# Designing a minibinder against a Pseudomonas MarR regulator

A protein surface that mixes charged and polar groups with a few small nonpolar ones poses an awkward problem. A binder has to push water aside, replace the hydrogen bonds that water supplied, and still bury enough greasy surface to make the exchange worthwhile. Here that surface belonged to a MarR family transcriptional regulator from Pseudomonas, possibly just one domain of it.

Target sequence: MAKSSGTQPKLSKVQANVMLWLSQGWDAHVPHGSVVEINGKHICNTATLHALEKAGLVAKEQSGLWTSTPEGKKLSPSYQEMDRE

Starting 71-residue minibinder: SSSAYEILGIENYDLEDVEFEMPIAKALIQEYQQKAEKAEGDGQKKREYEREKRHFQMIYDALLEIKKELS

In silico complex, binder last:
């Protein structure tokens, strides 16, 4: 009867936006404090990154940059189309 | 509060975002508290873990403040 509708873990809107940027090949960094930037934009806080890291979706590189893991890329955000109606 | 938003770095948090992230921040506080306790005998590592704990405490407090504003 019912298929599992949750083949991907539920992410907050902020978390989903982060994964969208990283899946496109961008890197995140923490210039200071709790601020996380992608492409010079303030995108989330460090707890967001750490939650994604614990889920195995992002990883911190030796350079201090954060990128998507292969597991995060499998998750692919369902944002292929935007409903603007 | 503007200082809470400066800590979080995002001004468009809604209640769902806050309620989703608060338990995550709290778990990180607890994780670093436990790491600091287990780092007995390594003062530099203990101080590092305590710094991380305080960092996530600031995030949790900011989320709580915004939750109260949105509630």
């Amino acid at each position: 009867m019912a298929k599992s509708s949750g083949t991907q873990p539920k992410l907050s809107k902020v978390q989903a936006n982060v994964m969208l940027w990283l899946s496109q090949g961008w890197d995140a960094h923490v210039p200071h404090g709790s601020v996380v930037e992608i492409n010079g934009k303030h995108i989330c806080n460090t707890a967001t990154l750490h939650a994604l890291e614990k889920a195995g979706l992002v990883a911190k590189e030796q350079s201090g940059l954060w990128t998507s893991t292969p597991e995060g890329k499998k998750l692919s955000p369902s944002y292929q189309e935007m409903d603007r109606e | 509060s503007s200082s809470a938003y400066e800590i979080l770095g995002i001004e468009n948090y809604d209640l769902e975002d806050v309620e989703f992230e608060m338990p995550i921040a709290k778990a990180l506080i607890q994780e670093y508290q436990q790491k600091a306790e287990k780092a007995e005998g390594d003062g530099q590592k203990k101080r590092e873990y305590e710094r991380e704990k305080r960092h996530f405490q600031m995030i949790y407090d900011a989320l709580l403040e915004i939750k109260k504003e949105l509630s």

Every structure and binding effect below was computed, so these are plausible estimates rather than measurements. A script chose the swaps, and each mutant was built on and compared with the current lead. At first that was the starting design, which could not be placed reliably on the target.

## 1. A27S

As a result of A27S, predicted affinity held about level. The swap added a hydroxyl to the binder's second helix, where the serine only grazed target K54. So marginal a contact presumably offered little, and the starting design stayed the lead.

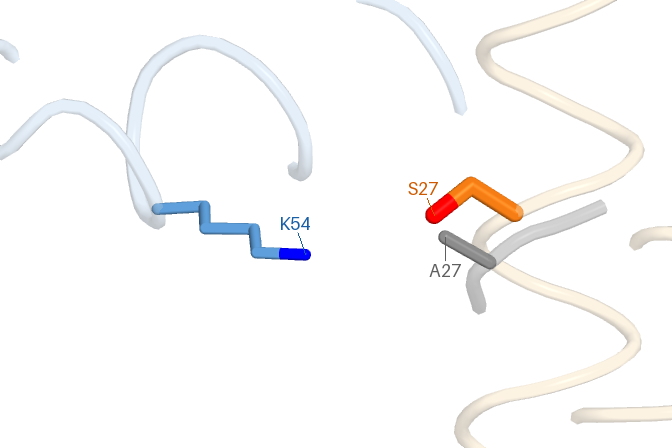
A27S beside target K54, with the old side chain in gray, the new one in orange and target residues in blue. Throughout, dashed lines are the polar contacts of just the one model drawn; some don't hold up in repeat predictions, and the text doesn't count them.

## 2. E31Q

The binder bearing E31Q was predicted to engage the target less tightly than the current lead. This removed a negative charge from helix 2 while keeping the side chain's size. Neither version had a trustworthy placement, so contacts could not explain the drop.

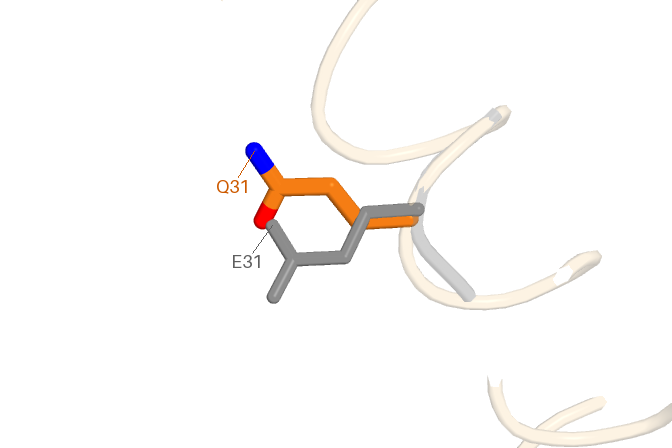
E31Q, with the old binder laid onto the new pose and no target residue near enough to draw.

## 3. E16M/E31M

Modeling suggested that, upon E16M/E31M, the binder roughly retained its affinity. Two acids in helix 2 became flexible, nonpolar methionines, but the binding position remained uncertain. The pair was not kept.

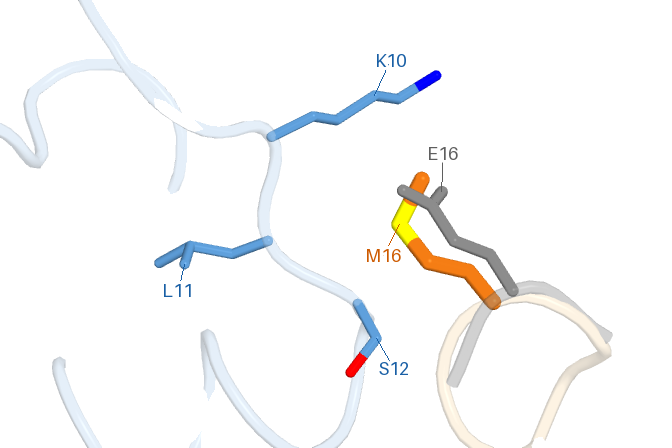
E16M with target K10, L11 and S12, the old binder laid onto the new pose.

## 4. D14M/E31Q/I59T

Adding D14M/E31Q/I59T was expected to make binding weaker. The binder lost acids in its loop and helix 2, and a hydrophobic side chain in helix 3. E31Q had already fared poorly alone, but with no reliable pose the blame could not be divided.

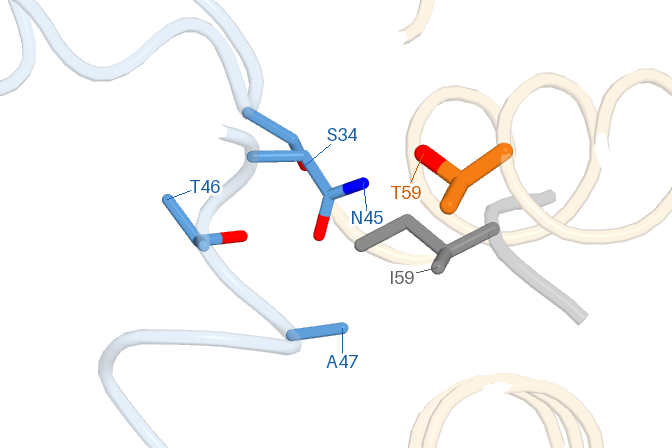
I59T with target S34, N45, T46 and A47.

## 5. I7V/L8M

With I7V/L8M, computed affinity fell. Both swaps kept helix 1 nonpolar, one shortening a side chain and the other removing a branch. The model still found no settled position, leaving the reason open.

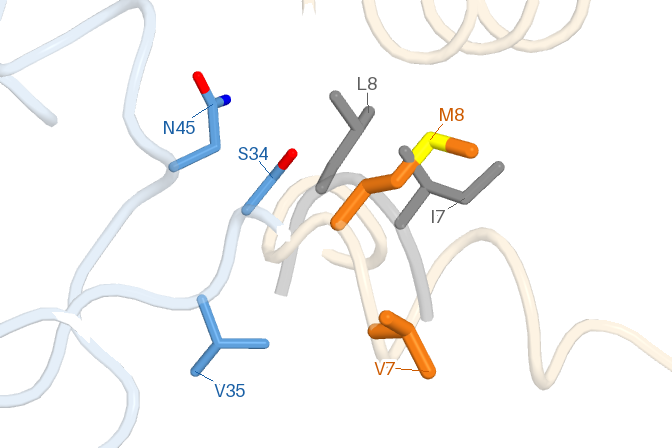
I7V and L8M with target S34, V35 and N45.

## 6. I10Y

The binder bearing I10Y was predicted to grip the target more tightly than the current lead. It now had a credible pose, with the loop tyrosine resting against target V14 and I43. A broad aromatic ring probably covered these nonpolar side chains better than isoleucine could. This became the lead.

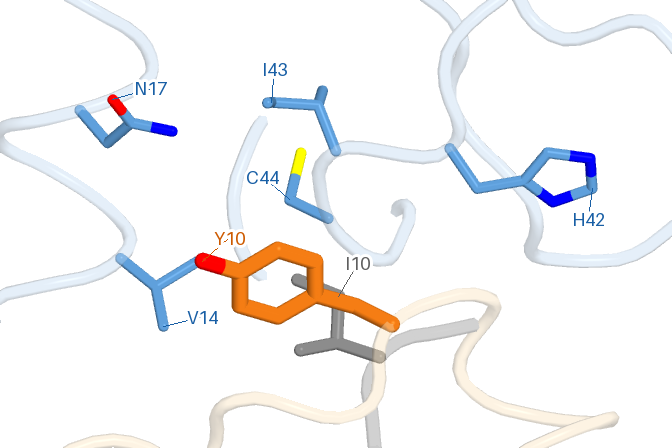
I10Y with target V14, N17, H42, I43 and C44.

## 7. N12W/H55I

Modeling suggested that N12W/H55I gained the binder affinity. In the loop, N12 had only brushed target K13, whereas W12 hydrogen-bonded to it through the binder's backbone. In helix 3, I55 gave up the histidine's hydrogen bond to target T46 but stayed against G33 and S34, where the exposed glycine may suit a nonpolar neighbor. Binder Y10 also reached target N17. Both swaps were kept, their separate shares unknown.

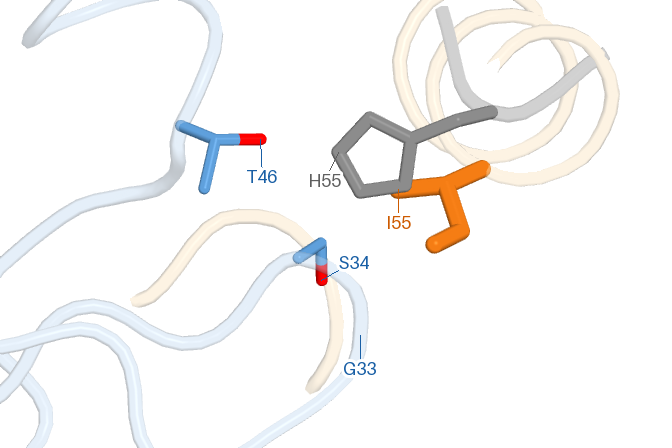
H55I with target G33, S34 and T46.

## 8. E6Q/I55V

Adding E6Q/I55V was expected to make little difference to binding. Binder position 6 kept its backbone hydrogen bond to target H42, which needs no particular side chain, and the smaller V55 still covered target G33 and S34. The lead was unchanged.

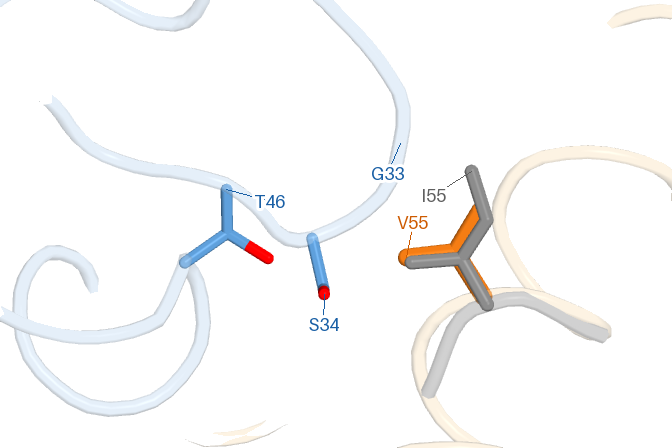
I55V with target G33, S34 and T46.

## 9. E21V

As a result of E21V, predicted affinity dropped sharply. The helix 2 glutamate had hydrogen-bonded to target N45 and T48 and lain against T48. Valine is shorter and has no polar group to replace those bonds, which likely explains why the model could no longer place the binder with confidence.

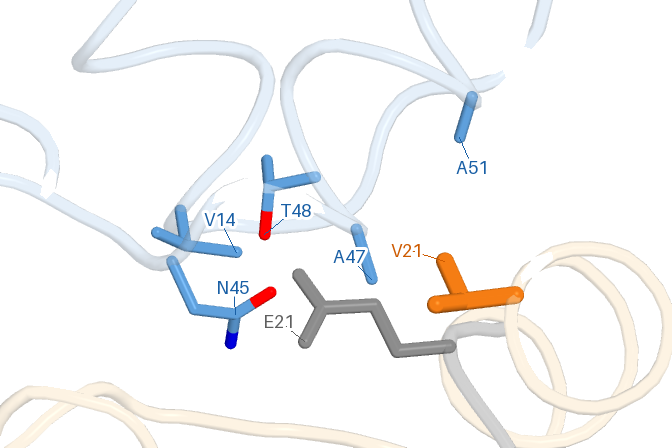
E21V with target V14, N45, A47, T48 and A51.

## 10. Y10I/I55H

The binder bearing Y10I/I55H, which restored two starting residues, was predicted to bind less tightly than the current lead. I10 touched target I43 instead of V14 and N17, while H55 regained target T46 but left G33. Binder L8 lost its backbone hydrogen bonds to target N45. New contacts, from binder E16 to target K13 and binder F56 to target A47, apparently did not compensate.

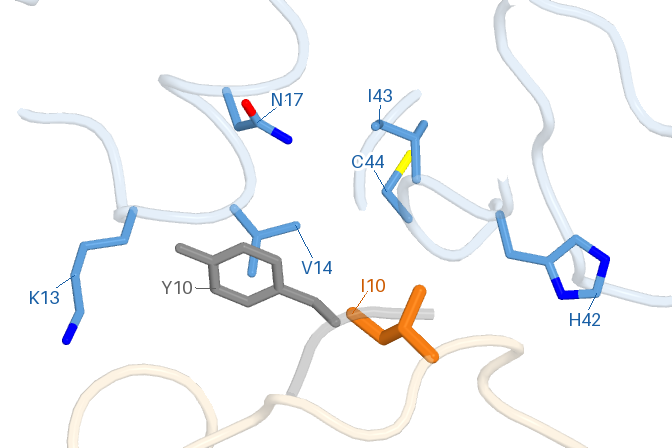
Y10I with target K13, V14, N17, H42, I43 and C44.

## 11. E6L/D17S

Modeling suggested that, upon E6L/D17S, the binder lost affinity. Binder D17, in helix 2, had held target K13 by both a salt bridge and a hydrogen bond to its backbone. Serine merely skimmed that region, and binder D14 lost its bridge to K13 too. The missing charge is a plausible cause, though L6 also lost the backbone bond to target H42.

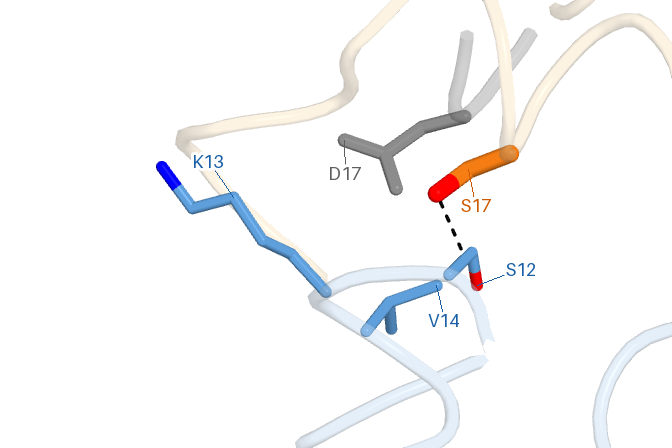
D17S with target S12, K13 and V14.

## 12. I7F

Adding I7F was expected to weaken binding. The phenylalanine leaned on target S34, replacing a hydrogen bond from the binder's backbone, and binder Y10 slipped off target N17. The bulky ring may have nudged helix 1 and the adjoining loop out of position.

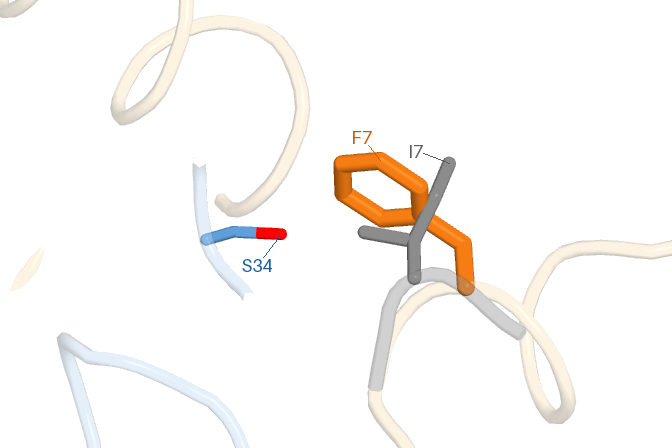
I7F with target S34.

## 13. Y10W/K68L

With Y10W/K68L, computed affinity rose, giving a new lead. Tryptophan kept the tyrosine's contacts with target V14 and N17 and added K13, whose hydrocarbon stem can lie along a ring. Binder F56 met target A47, and binder E21 switched its hydrogen bonding from target N45 and T48 to S12. Position 68 in helix 3 made no lasting target contact either way, so the larger ring is the likelier contributor, though it was not tested alone.

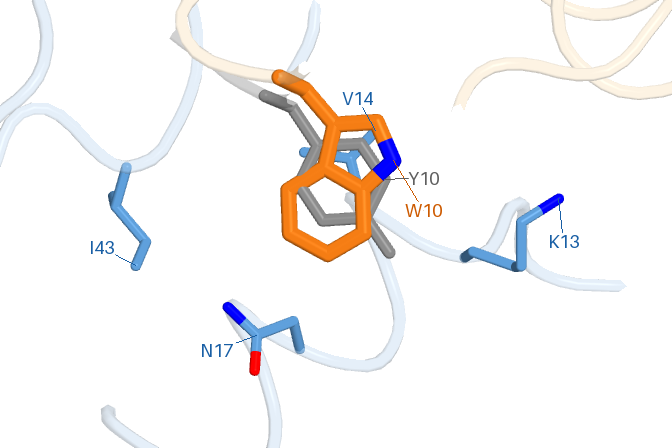
Y10W with target K13, V14, N17 and I43.

## 14. D14S

The binder bearing D14S was predicted to hold the target less tightly than the current lead. The loop aspartate had formed a salt bridge with target K13, whereas serine found no steady partner. Binder Y13 also came away from target V14. The acid probably both paired with the lysine and steadied the loop.

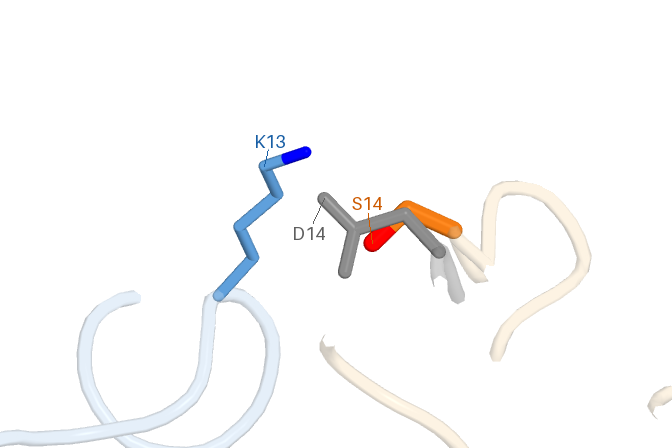
D14S with target K13.

## 15. E6N/G9T/F56W

Modeling suggested that E6N/G9T/F56W cost the binder a great deal of affinity, and the pose became unreliable. Binder E6 and G9 had sat lightly near target H42, while F56 in helix 3 had nestled against target T46, A47 and H50. Tryptophan might have overfilled that spot, or threonine might have blocked a loop shape open to glycine. The swaps could not be separated.

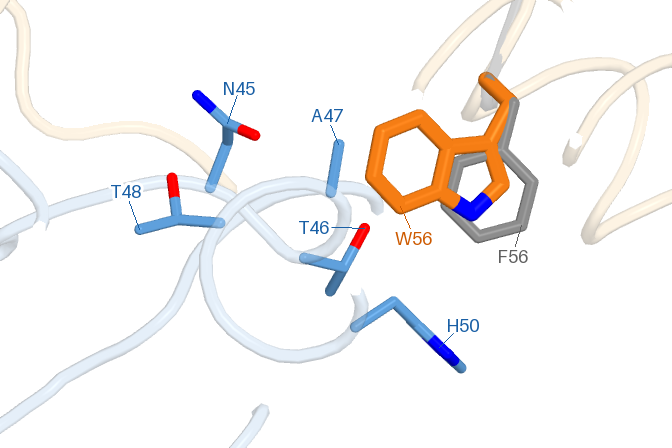
F56W with target N45, T46, A47, T48 and H50, the mutant laid onto the earlier design's pose.

## 16. I24N

Adding I24N was expected to make binding tighter. Like isoleucine, the helix 2 asparagine touched target A51, but it also hydrogen-bonded to the backbone of target A47. Binder F20 gained contact with target K10. An amide seemed to suit this spot by satisfying a backbone group that isoleucine could not, and the swap was carried forward.

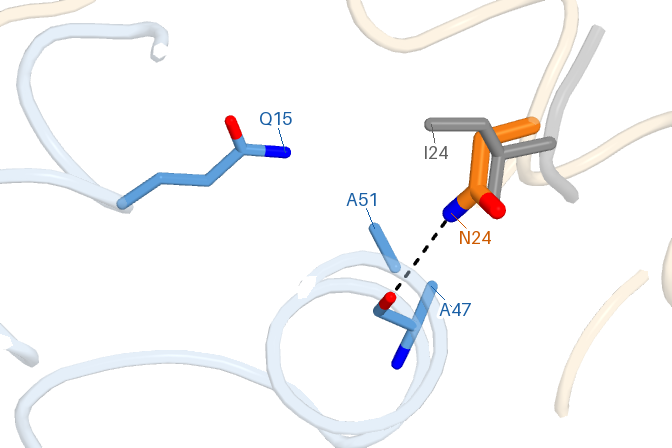
I24N with target Q15, A47 and A51.

## 17. I7L/W12D/F20I

As a result of I7L/W12D/F20I, predicted affinity increased, and all three joined the lead. Binder W12 had by now lost steady contact, whereas D12 lay against target K13 and bonded to it through the binder's backbone, bringing another acid near that lysine. The smaller I20 kept target K10 and S12 but released L11, and binder E16 settled against K10. L7 lost the backbone bond to target S34, and binder Y13 left target V14. A better fit around the lysines may have outweighed these losses, but no single swap could be credited.

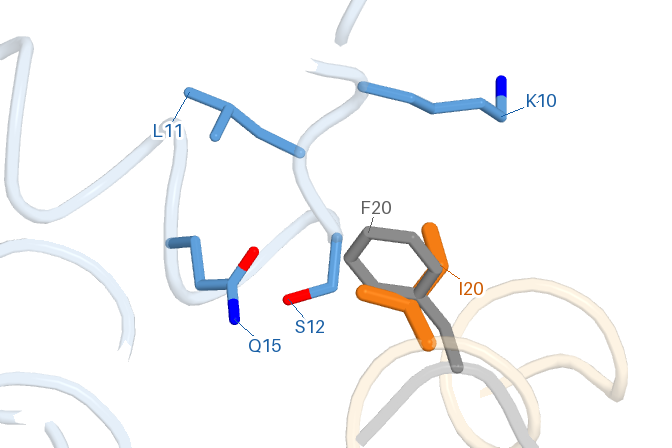
F20I with target K10, L11, S12 and Q15.

## 18. E16D/E21K

The binder bearing E16D/E21K was predicted to bind far less tightly than the current lead, with no dependable pose. Binder E16 had salt-bridged target K10, and E21 had hydrogen-bonded to target S12. Aspartate shortened the first reach, while lysine reversed the second charge near a lysine-rich stretch. Either could have hurt, though E21V had already pointed to the importance of the glutamate at 21.

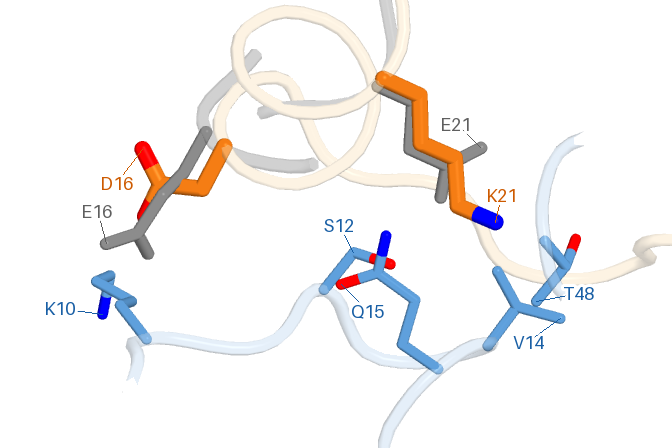
E16D and E21K with target K10, S12, V14, Q15 and T48, the mutant laid onto the earlier design's pose.

## 19. I59H

Modeling suggested that, upon I59H, the binder lost affinity. The helix 3 isoleucine had fitted against target S34, N45 and A47. Histidine left S34 and hydrogen-bonded to N45, while binder L8 lost a backbone bond to that same residue. Binder N24 traded target A47 for Q15, and binder I55 left target G33. Despite some new packing elsewhere, the polar ring seemed to disturb more than it supplied.

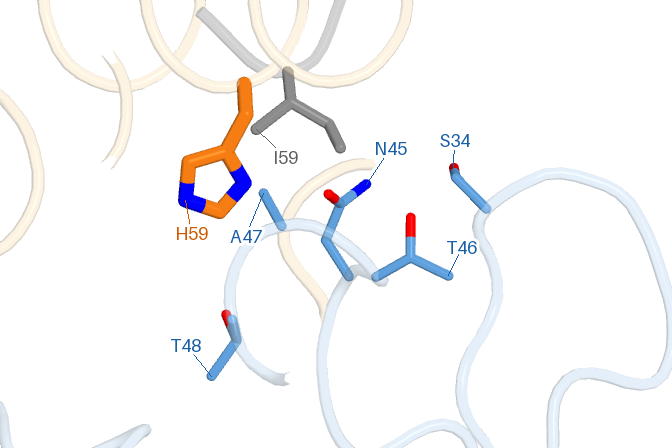
I59H with target S34, N45, T46, A47 and T48.

## What this target wants

Mutant 17 was the best design overall, with a confidently modeled interface and far better predicted binding than the start. It carried I7L/I10W/N12D/F20I/I24N/H55I/K68L.

Final sequence: SSSAYELLGWEDYDLEDVEIEMPNAKALIQEYQQKAEKAEGDGQKKREYEREKRIFQMIYDALLEIKLELS

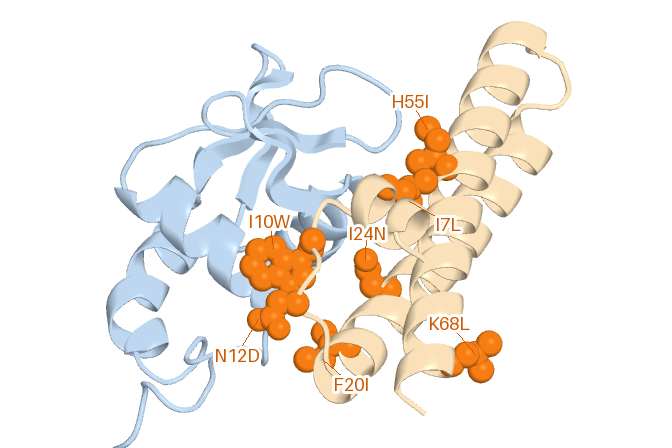
The final complex, with the target in pale blue, the binder in pale orange and side chains that differ from the start as orange spheres.

Around the target's lysines, the predictions favored acids: binder D12, D14 and D17 at K13, binder E16 at K10 and, in the final model, binder E31 at K54. They also favored a large aromatic at binder position 10, spread over target K13, V14 and N17. In helix 2, the preferred polar partners were glutamate at 21, bonding to target S12, and asparagine at 24, reaching the backbone of target A47.

The rest of the modeled interface was largely nonpolar on the binder's side. Isoleucine or valine at 55 covered target G33 and S34, I59 fitted against target S34, N45 and A47, and L28 and F56 met target A47 and H50. Binder I20 lay along target K10 and S12, while the backbone of L8 held target N45.

The predictions argued most strongly against replacing binder E21, and also against serine at 14, phenylalanine at 7 and histidine at 59. Removing the acid at 17, shortening E16, and enlarging G9 or F56 looked risky too, though each was tried only alongside other swaps.